The starting design is an antibody Fv aimed at a stress responsive A/B barrel domain from Eubacteriales, and it sits mainly against a helical stretch of that protein.

Target sequence: MVRHVIIWDLKEGLTDRESVKAEIKQKLEALAGVVPGLAEIHVYTDLLDSSKGDLMLDSLFESREALAGYQIHPEHLKAAEVVRGAASHRSCADIEI

Starting design: VH: QVQLVQSGAEVKKPGASVKVSCKASGYTITNSIINWVRQAPGQGLEWMGWIFSGNDEKDYAQKVQGRVTMTADTSTSTAYMDLRSLRSDDTAVYYCARLVYYGKSIVIDVWGQGTTVTVSS VL: DIVMTQTPLSLSVTPGQPASISCKSSQSVKNSNGTDLLYWYLQKPGQPPQLLIYEASKRFSGVPDRFSGSGSGTDFTLKISRVEAEDVGIYYCMQLRHLRLTFGQGTKVEIK

Backbone model:
């Protein structure tokens, strides 16, 4: 199985940051049951003050193939558009478990 | 209309390298996984590897592992396959082909025209 | 890797007669959703492969209805109800259950 973790920084000067976080959470978590081989997906928007980042994606895929398919899935591409408009920085860790 | 247009034919000596390009047009290259497939004269289709240009993730066939590098340049919508330490049995037509969603299904629907690579002493 | 085995490797068909090609996989090509990730391609002389059938039985856009695919799991069949001159070429089955793609050996179809 493959765990796919993303941490984003949001752009400075965004209006309504909490609404943007909520939209990103809603769109990404809606991929559950839609994307083949996506076992778990969670977006955390209320990170502790010790965090270096504004939101975190934690997702689990059945295989590297499932993760690759997720990246090109039309519903993921729609969610990725919202993230690209709002995020200034992205860090990613992929691990096989 | 979606097209994959490949670079021209190459003649190489054993031990050389070849870099084949595959330019995507009519769609966003990051919406696809680009596969490379070759076909030796009179033979069947042999998969070489794939690359996702969105995050540079890739996987290679065992037979070419260590000799092949697949890359992509999203600014030019072009994927590349670099095959090193060429041998005579690398003589083939090399195809790029895109893996995309077609509705709710995954398909490989569009292939490049092919690039003939001839390796001879 | 999933081994794909085609039979026969060559067919010589009278125009207007049916043709049938078998493809067997060494393991199931069915994904966790129950979808058979099995594909049929035609490679006409001097051309790249073109998609005919996806997901075992679905005709791709522009493919004539004389082409039909069937089967499930490990055993698949492509049928051409009435072979025409434009159907000449080499037919390949392919699996996408694993992104490490594998193809059958090919079946050459000729008009006699």

Every structure and outcome here is a computational prediction, with no experimental check behind it. Binder residues carry HC or LC for the heavy or light chain, target residues have no prefix, and numbering runs sequentially along each chain.

The heavy chain makes most of the initial contact, gathering around target I72. HC I33 lies against A68 and I72, HC F52 against Q71 and I72, and HC Y101 across I72, H73 and P74. Farther out, HC N31 meets L77 and LC L99 meets E65. Each variant is built on and compared with the reference, the best design so far, which at first is this one.

## Variant 1: HC Y101V

HC Y101V, in CDR-H3, is predicted to weaken binding greatly. The tyrosine spans target I72, H73 and P74, whereas with valine the antibody cannot be placed reliably on the target. A short side chain that branches close to the backbone probably lacks the reach for this patch.

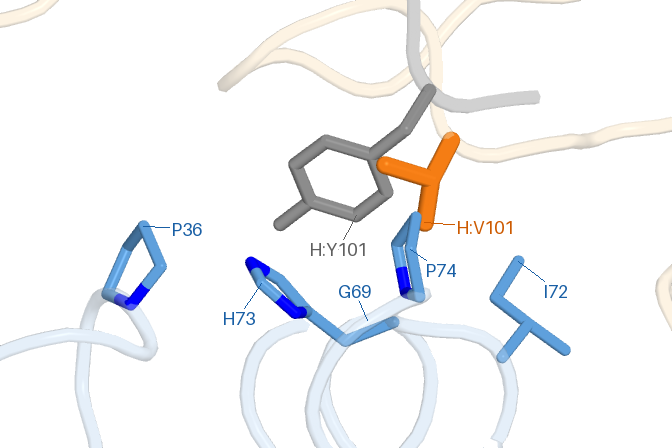
HC Y101V beside target I72, H73 and P74, with the old side chain in gray, the new one in orange and target residues in blue. In every panel, a dashed line is a polar contact in that particular model; the text goes by what most predictions agree on, which may be fewer bonds.

## Variant 2: HC N55L/V107I

The HC N55L/V107I variant is expected to be a weaker binder. In CDR-H2, HC N55 only grazes target Q71, while leucine rests against both Q71 and R90. HC position 107, in CDR-H3, has no lasting contact either way. The added packing does not explain the decline, and neither mutation can be singled out.

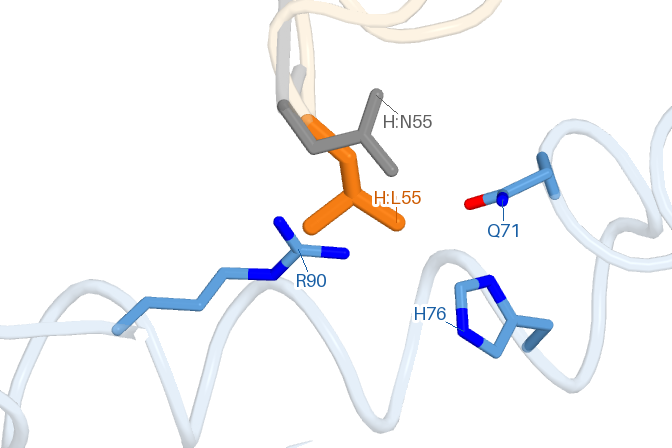
HC N55L near target Q71, H76 and R90, with the old binder overlaid on the new pose.

## Variant 3: HC T30I

With HC T30I, predicted binding is essentially unchanged. This CDR-H1 residue trades a glancing contact with target I72 for an equally faint one with R84, which suggests a position on the fringe of the interface. The starting design remains the reference.

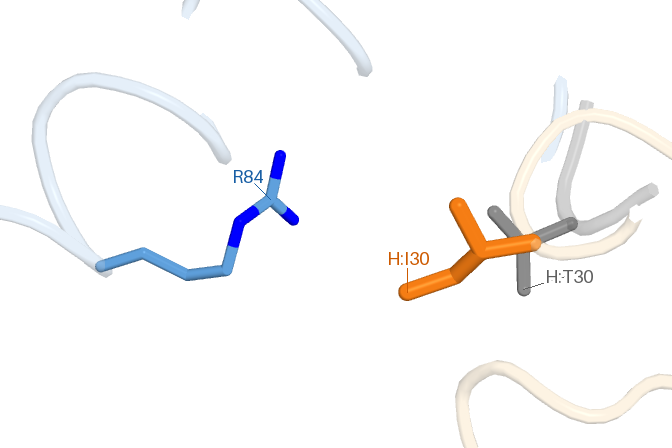
HC T30I shown with target R84.

## Variant 4: HC I33F/LC N33R

Together, HC I33F/LC N33R are predicted to strengthen binding. In CDR-H1, phenylalanine covers target A68 and I72 as isoleucine did, but offers a broader, flatter surface. In CDR-L1, an asparagine that hardly reaches P36 becomes an arginine that lies along P36 and G37 and forms salt bridges with E62 and E65. Target E65 also gains packing from LC L37 and a salt bridge from LC R97.

A ring on a nonpolar patch and a positive charge beside glutamates both make chemical sense, though this variant cannot divide the credit. Both mutations go forward in the new reference.

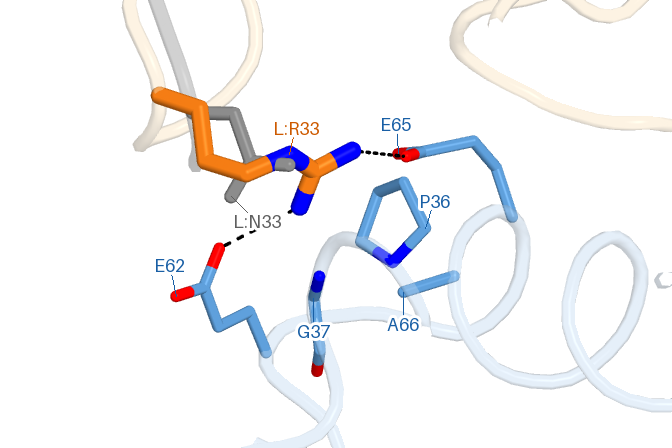
LC N33R among target P36, G37, E62 and E65, with the old binder overlaid on the new pose.

## Variant 5: HC S32W/LC R33S

HC S32W/LC R33S is predicted to destabilize the complex severely. No trustworthy binding arrangement emerges, so only the old contacts offer clues. Serine cannot reproduce the salt bridges from LC R33 to target E62 and E65. Tryptophan may also crowd CDR-H1, where the small HC S32 just brushes I72. Either change, or both, could be responsible.

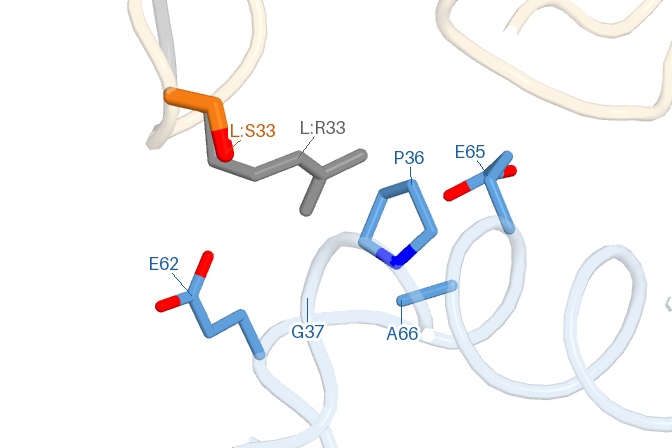
LC R33S shown with target P36, G37, E62 and E65.

## Variant 6: LC L96F

LC L96F, in CDR-L3, is expected to give a stronger binder. Leucine scarcely reaches target E65, while phenylalanine packs against it. The surrounding interface shifts too: HC W50 settles on A68, HC L99 meets I72, and HC D59 forms a salt bridge with R64. In exchange, LC R97 loses its salt bridge to E65, and LC L99 leaves E65 and A68.

The larger ring seems to adjust how the whole Fv is seated, bringing more of the heavy chain into play. This variant becomes the reference.

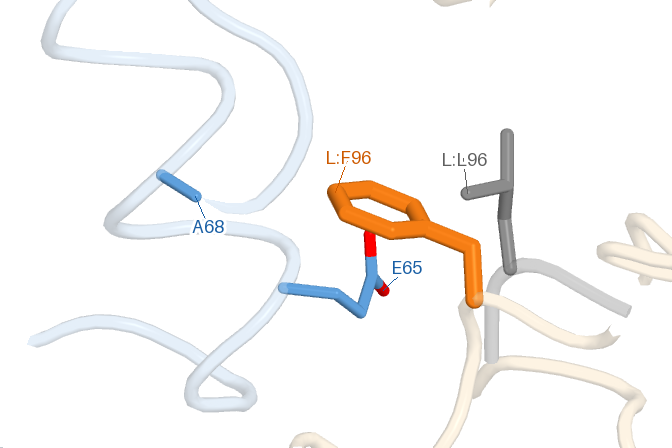
LC L96F next to target E65 and A68.

## Variant 7: HC S32M/F52L

The antibody carrying HC S32M/F52L is predicted to bind far worse. Methionine gives up the serine's faint contact with target I72. In CDR-H2, leucine keeps the phenylalanine's contact with Q71 but loses I72. HC F33 also parts from Q71, and HC W50 from A68, while LC R97 and LC L99 return to E65. A loosened aromatic cluster is a plausible cause, although the methionine may contribute.

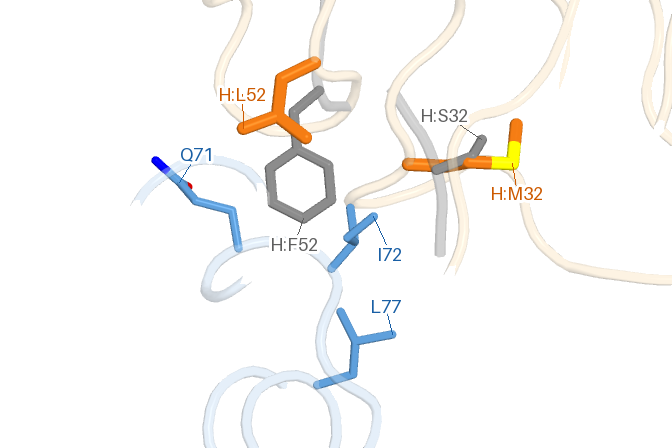
HC S32M/F52L with target Q71, I72 and L77.

## Variant 8: HC T30V/LC L37I

A much weaker binder is expected from HC T30V/LC L37I. Valine loses the threonine's slight touch on target L77, and the new isoleucine in CDR-L1 still meets E65. The larger changes lie elsewhere: HC F33 loses Q71, HC W50 loses A68, and HC F52 loses I72. A new hydrogen bond from HC Y101 to the G69 backbone and contact between LC L99 and A68 evidently do not compensate.

Since HC position 30 accepts isoleucine in variant 3, the altered branching at LC position 37 is the likelier cause, though it is not tested alone.

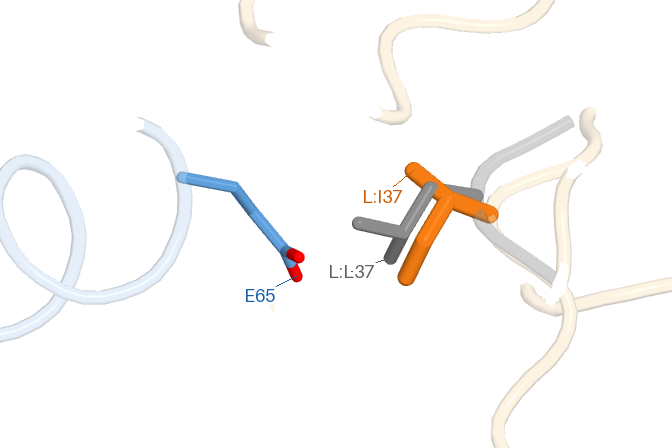
LC L37I beside target E65.

## Variant 9: HC I34M

HC I34M is predicted to leave binding about where it is. Neither side chain makes sustained contact with the target. This CDR-H1 position usually faces into the antibody domain, where one nonpolar residue may stand in for another. The mutation is not carried forward.

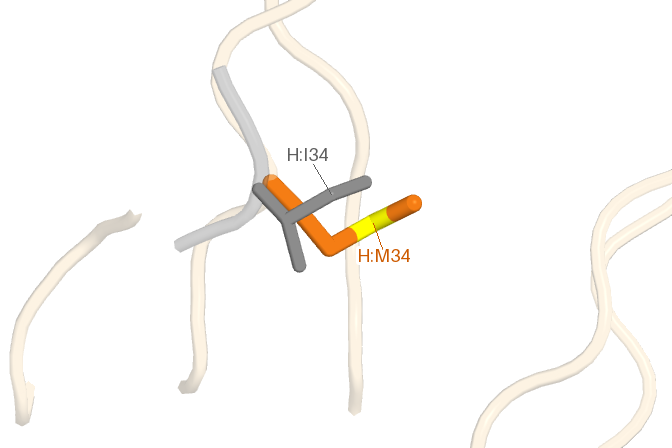
HC I34M, with no target residue near enough to be drawn.

## Variant 10: LC L37F

On its own, LC L37F is predicted to weaken binding sharply. Phenylalanine contacts target E65 as leucine does, but HC W50 leaves A68, HC L99 leaves I72, and HC E57 loses a hydrogen bond to Q71. Meanwhile, LC R97 and LC L99 recover the contacts they gave up in variant 6. The extra bulk appears to undo much of that reseating, suggesting that shape matters here as well as hydrophobicity.

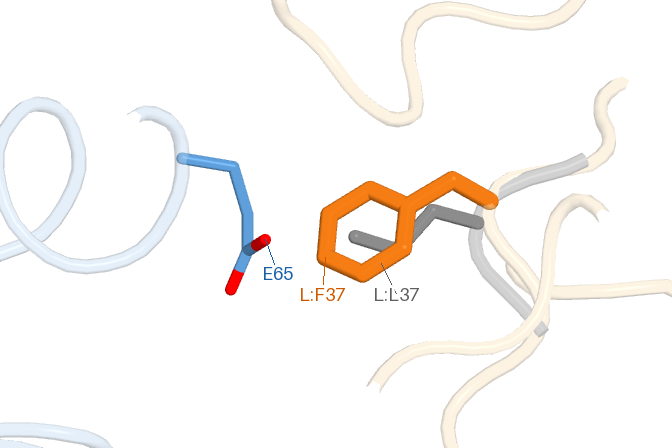
LC L37F beside target E65.

## Variant 11: HC D59G/V100D

With HC D59G/V100D, the complex is predicted to be much less stable. Glycine removes the CDR-H2 salt bridge to target R64. In CDR-H3, aspartate skims I72 as valine did, but puts a charge beside a nonpolar side chain. Neighboring HC L99 loses I72, although HC Y101 gains a hydrogen bond to the G69 backbone. Both the missing salt bridge and the new charge could be costly.

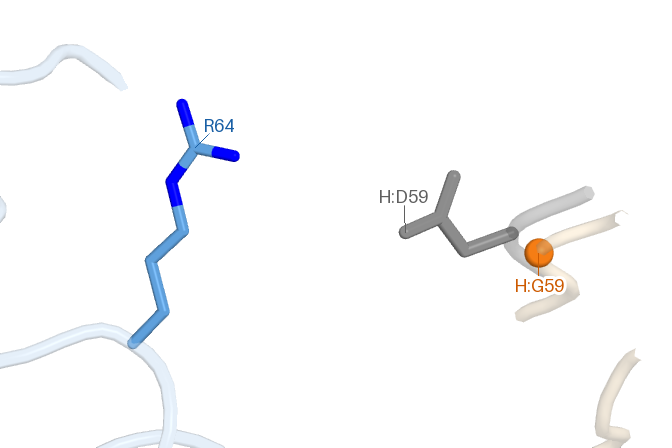
HC D59G shown with target R64.

## Variant 12: HC Y101L/LC L99I

HC Y101L/LC L99I is predicted to bind about as well as the reference. The new HC leucine holds target I72 and H73 while giving up G69 and P74, and the LC isoleucine preserves contact with R64. Elsewhere, HC E57 gains R90, HC L99 loses I72, and LC R33 loses G37.

Set beside the valine in variant 1, this suggests that HC position 101 needs reach more than an aromatic ring, though the two designs also differ elsewhere. The reference stays the same.

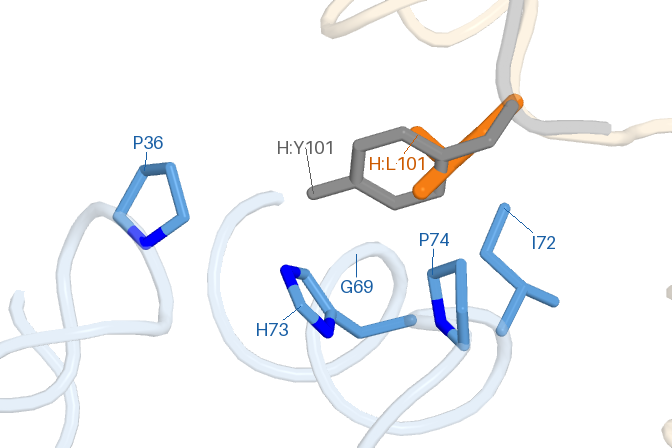
HC Y101L near target G69, I72, H73 and P74.

## Variant 13: LC R33F

LC R33F is expected to make a weaker binder. Phenylalanine retains packing against target P36 but loses G37 and the salt bridges to E62 and E65. LC R97 and LC L99 pick up E65 without making good the loss. Because this mutation comes alone, it supports the idea that arginine earns its place by pairing with the acidic patch.

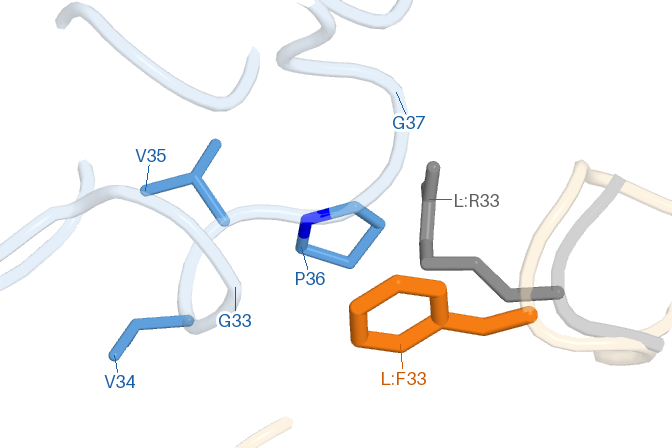
LC R33F near target V35, P36 and G37, with the old binder overlaid on the new pose.

## Variant 14: HC F33V

Predicted binding falls steeply with HC F33V. The phenylalanine lies across target A68, Q71 and I72, whereas valine manages only a marginal contact with I72. The smaller side chain probably leaves a gap over the helix at the center of the interface.

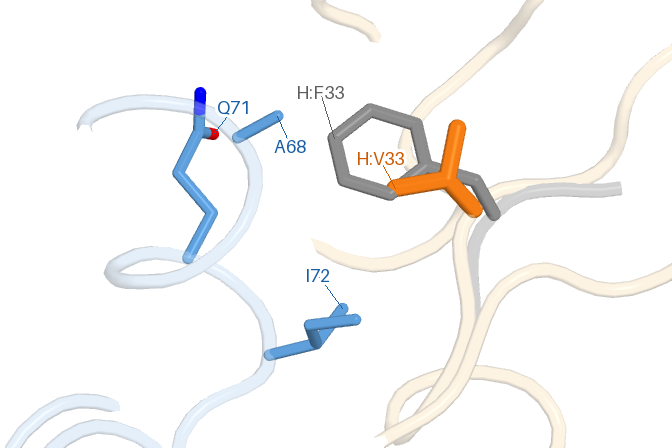
HC F33V with target A68, Q71 and I72.

## Variant 15: HC I106M

In CDR-H3, HC I106M is predicted to destabilize the complex. Isoleucine touches only target G69, while methionine reaches E65, G69 and I72, and LC R97 regains its salt bridge to E65. These contacts do not account for the outcome: touching more of the target need not improve a design.

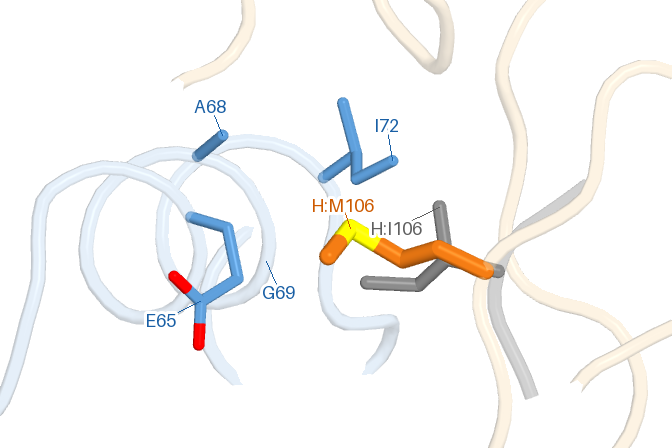
HC I106M alongside target E65, A68, G69 and I72.

## Variant 16: HC L99W

The HC L99W variant is predicted to bind much worse. Leucine at this CDR-H3 position sits against target I72, yet the larger tryptophan only grazes it. HC F33 loses Q71, HC W50 loses A68, and the salt bridge from HC D59 to R64 breaks, while LC L99 returns to E65 and A68. The bulky ring likely fails to fit and displaces the heavy chain.

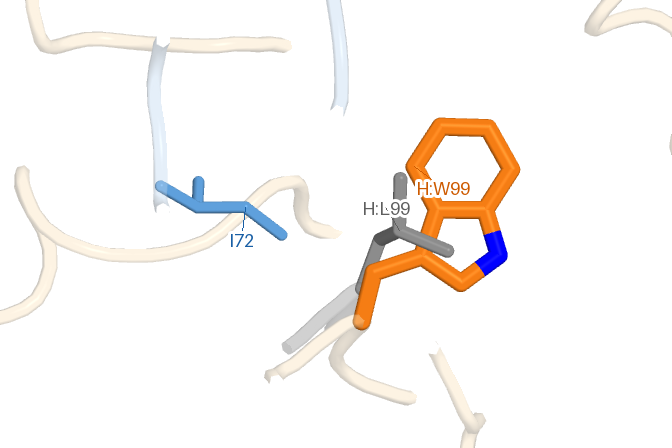
HC L99W next to target I72.

## Variant 17: HC F33I/N55L

HC F33I/N55L is predicted to weaken binding by a wide margin. Isoleucine, the original residue, keeps target A68 and I72 but misses Q71. Leucine still rests on R90 but cannot supply the asparagine's hydrogen bond to Q71. HC W50 also loses A68, and LC R33 loses G37. Both mutations withdraw contact from Q71, so both may share in the decline.

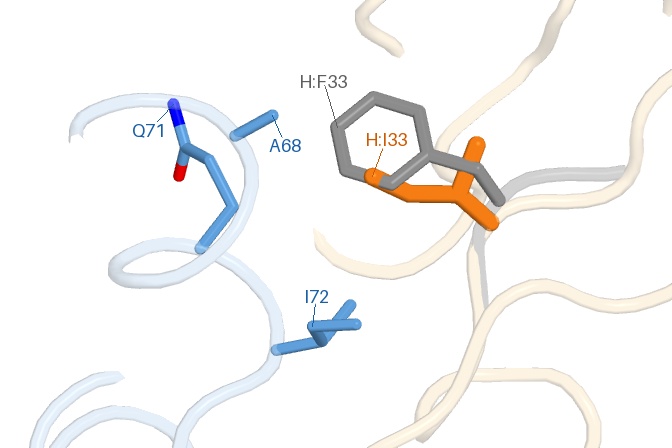
HC F33I with target A68, Q71 and I72.

## The resulting design

The best design overall is variant 6, which carries HC I33F/LC N33R/LC L96F and is expected to be a far stronger binder than the starting antibody. Its interface is modelled with confidence.

Final design: VH: QVQLVQSGAEVKKPGASVKVSCKASGYTITNSFINWVRQAPGQGLEWMGWIFSGNDEKDYAQKVQGRVTMTADTSTSTAYMDLRSLRSDDTAVYYCARLVYYGKSIVIDVWGQGTTVTVSS VL: DIVMTQTPLSLSVTPGQPASISCKSSQSVKNSRGTDLLYWYLQKPGQPPQLLIYEASKRFSGVPDRFSGSGSGTDFTLKISRVEAEDVGIYYCMQFRHLRLTFGQGTKVEIK

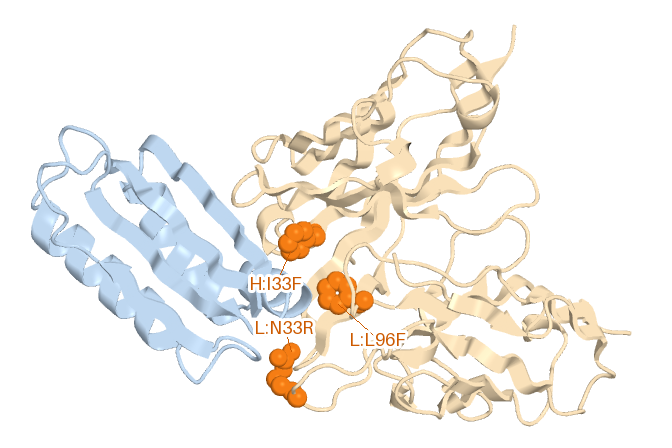
The whole final complex, with the target in pale blue, the binder in pale orange and side chains that differ from the start as orange spheres.

## What this target wants

The predictions favor a close-fitting aromatic and nonpolar cover over target A68, Q71 and I72, supplied by HC F33, HC W50, HC F52 and HC L99. HC position 101 extends that cover toward H73 and appears to need the reach of tyrosine or leucine. Target Q71 also takes hydrogen bonds from HC N55 and HC E57.

Around this center, the predictions favor complementary charge: LC R33 for target E62 and E65, and probably HC D59 for R64. LC N31 and LC S32 add hydrogen bonds to the glutamates, while phenylalanine at LC position 96 and leucine at LC position 37 are the preferred shapes against E65.

The changes to avoid, as modelled, are shrinking HC position 33 or 101 to valine, forcing a large ring into HC position 99 or LC position 37, putting methionine at HC position 106, and removing the charge at LC position 33. Added contacts are a poor trade in these predictions when they pull the heavy chain's aromatic residues off the helix.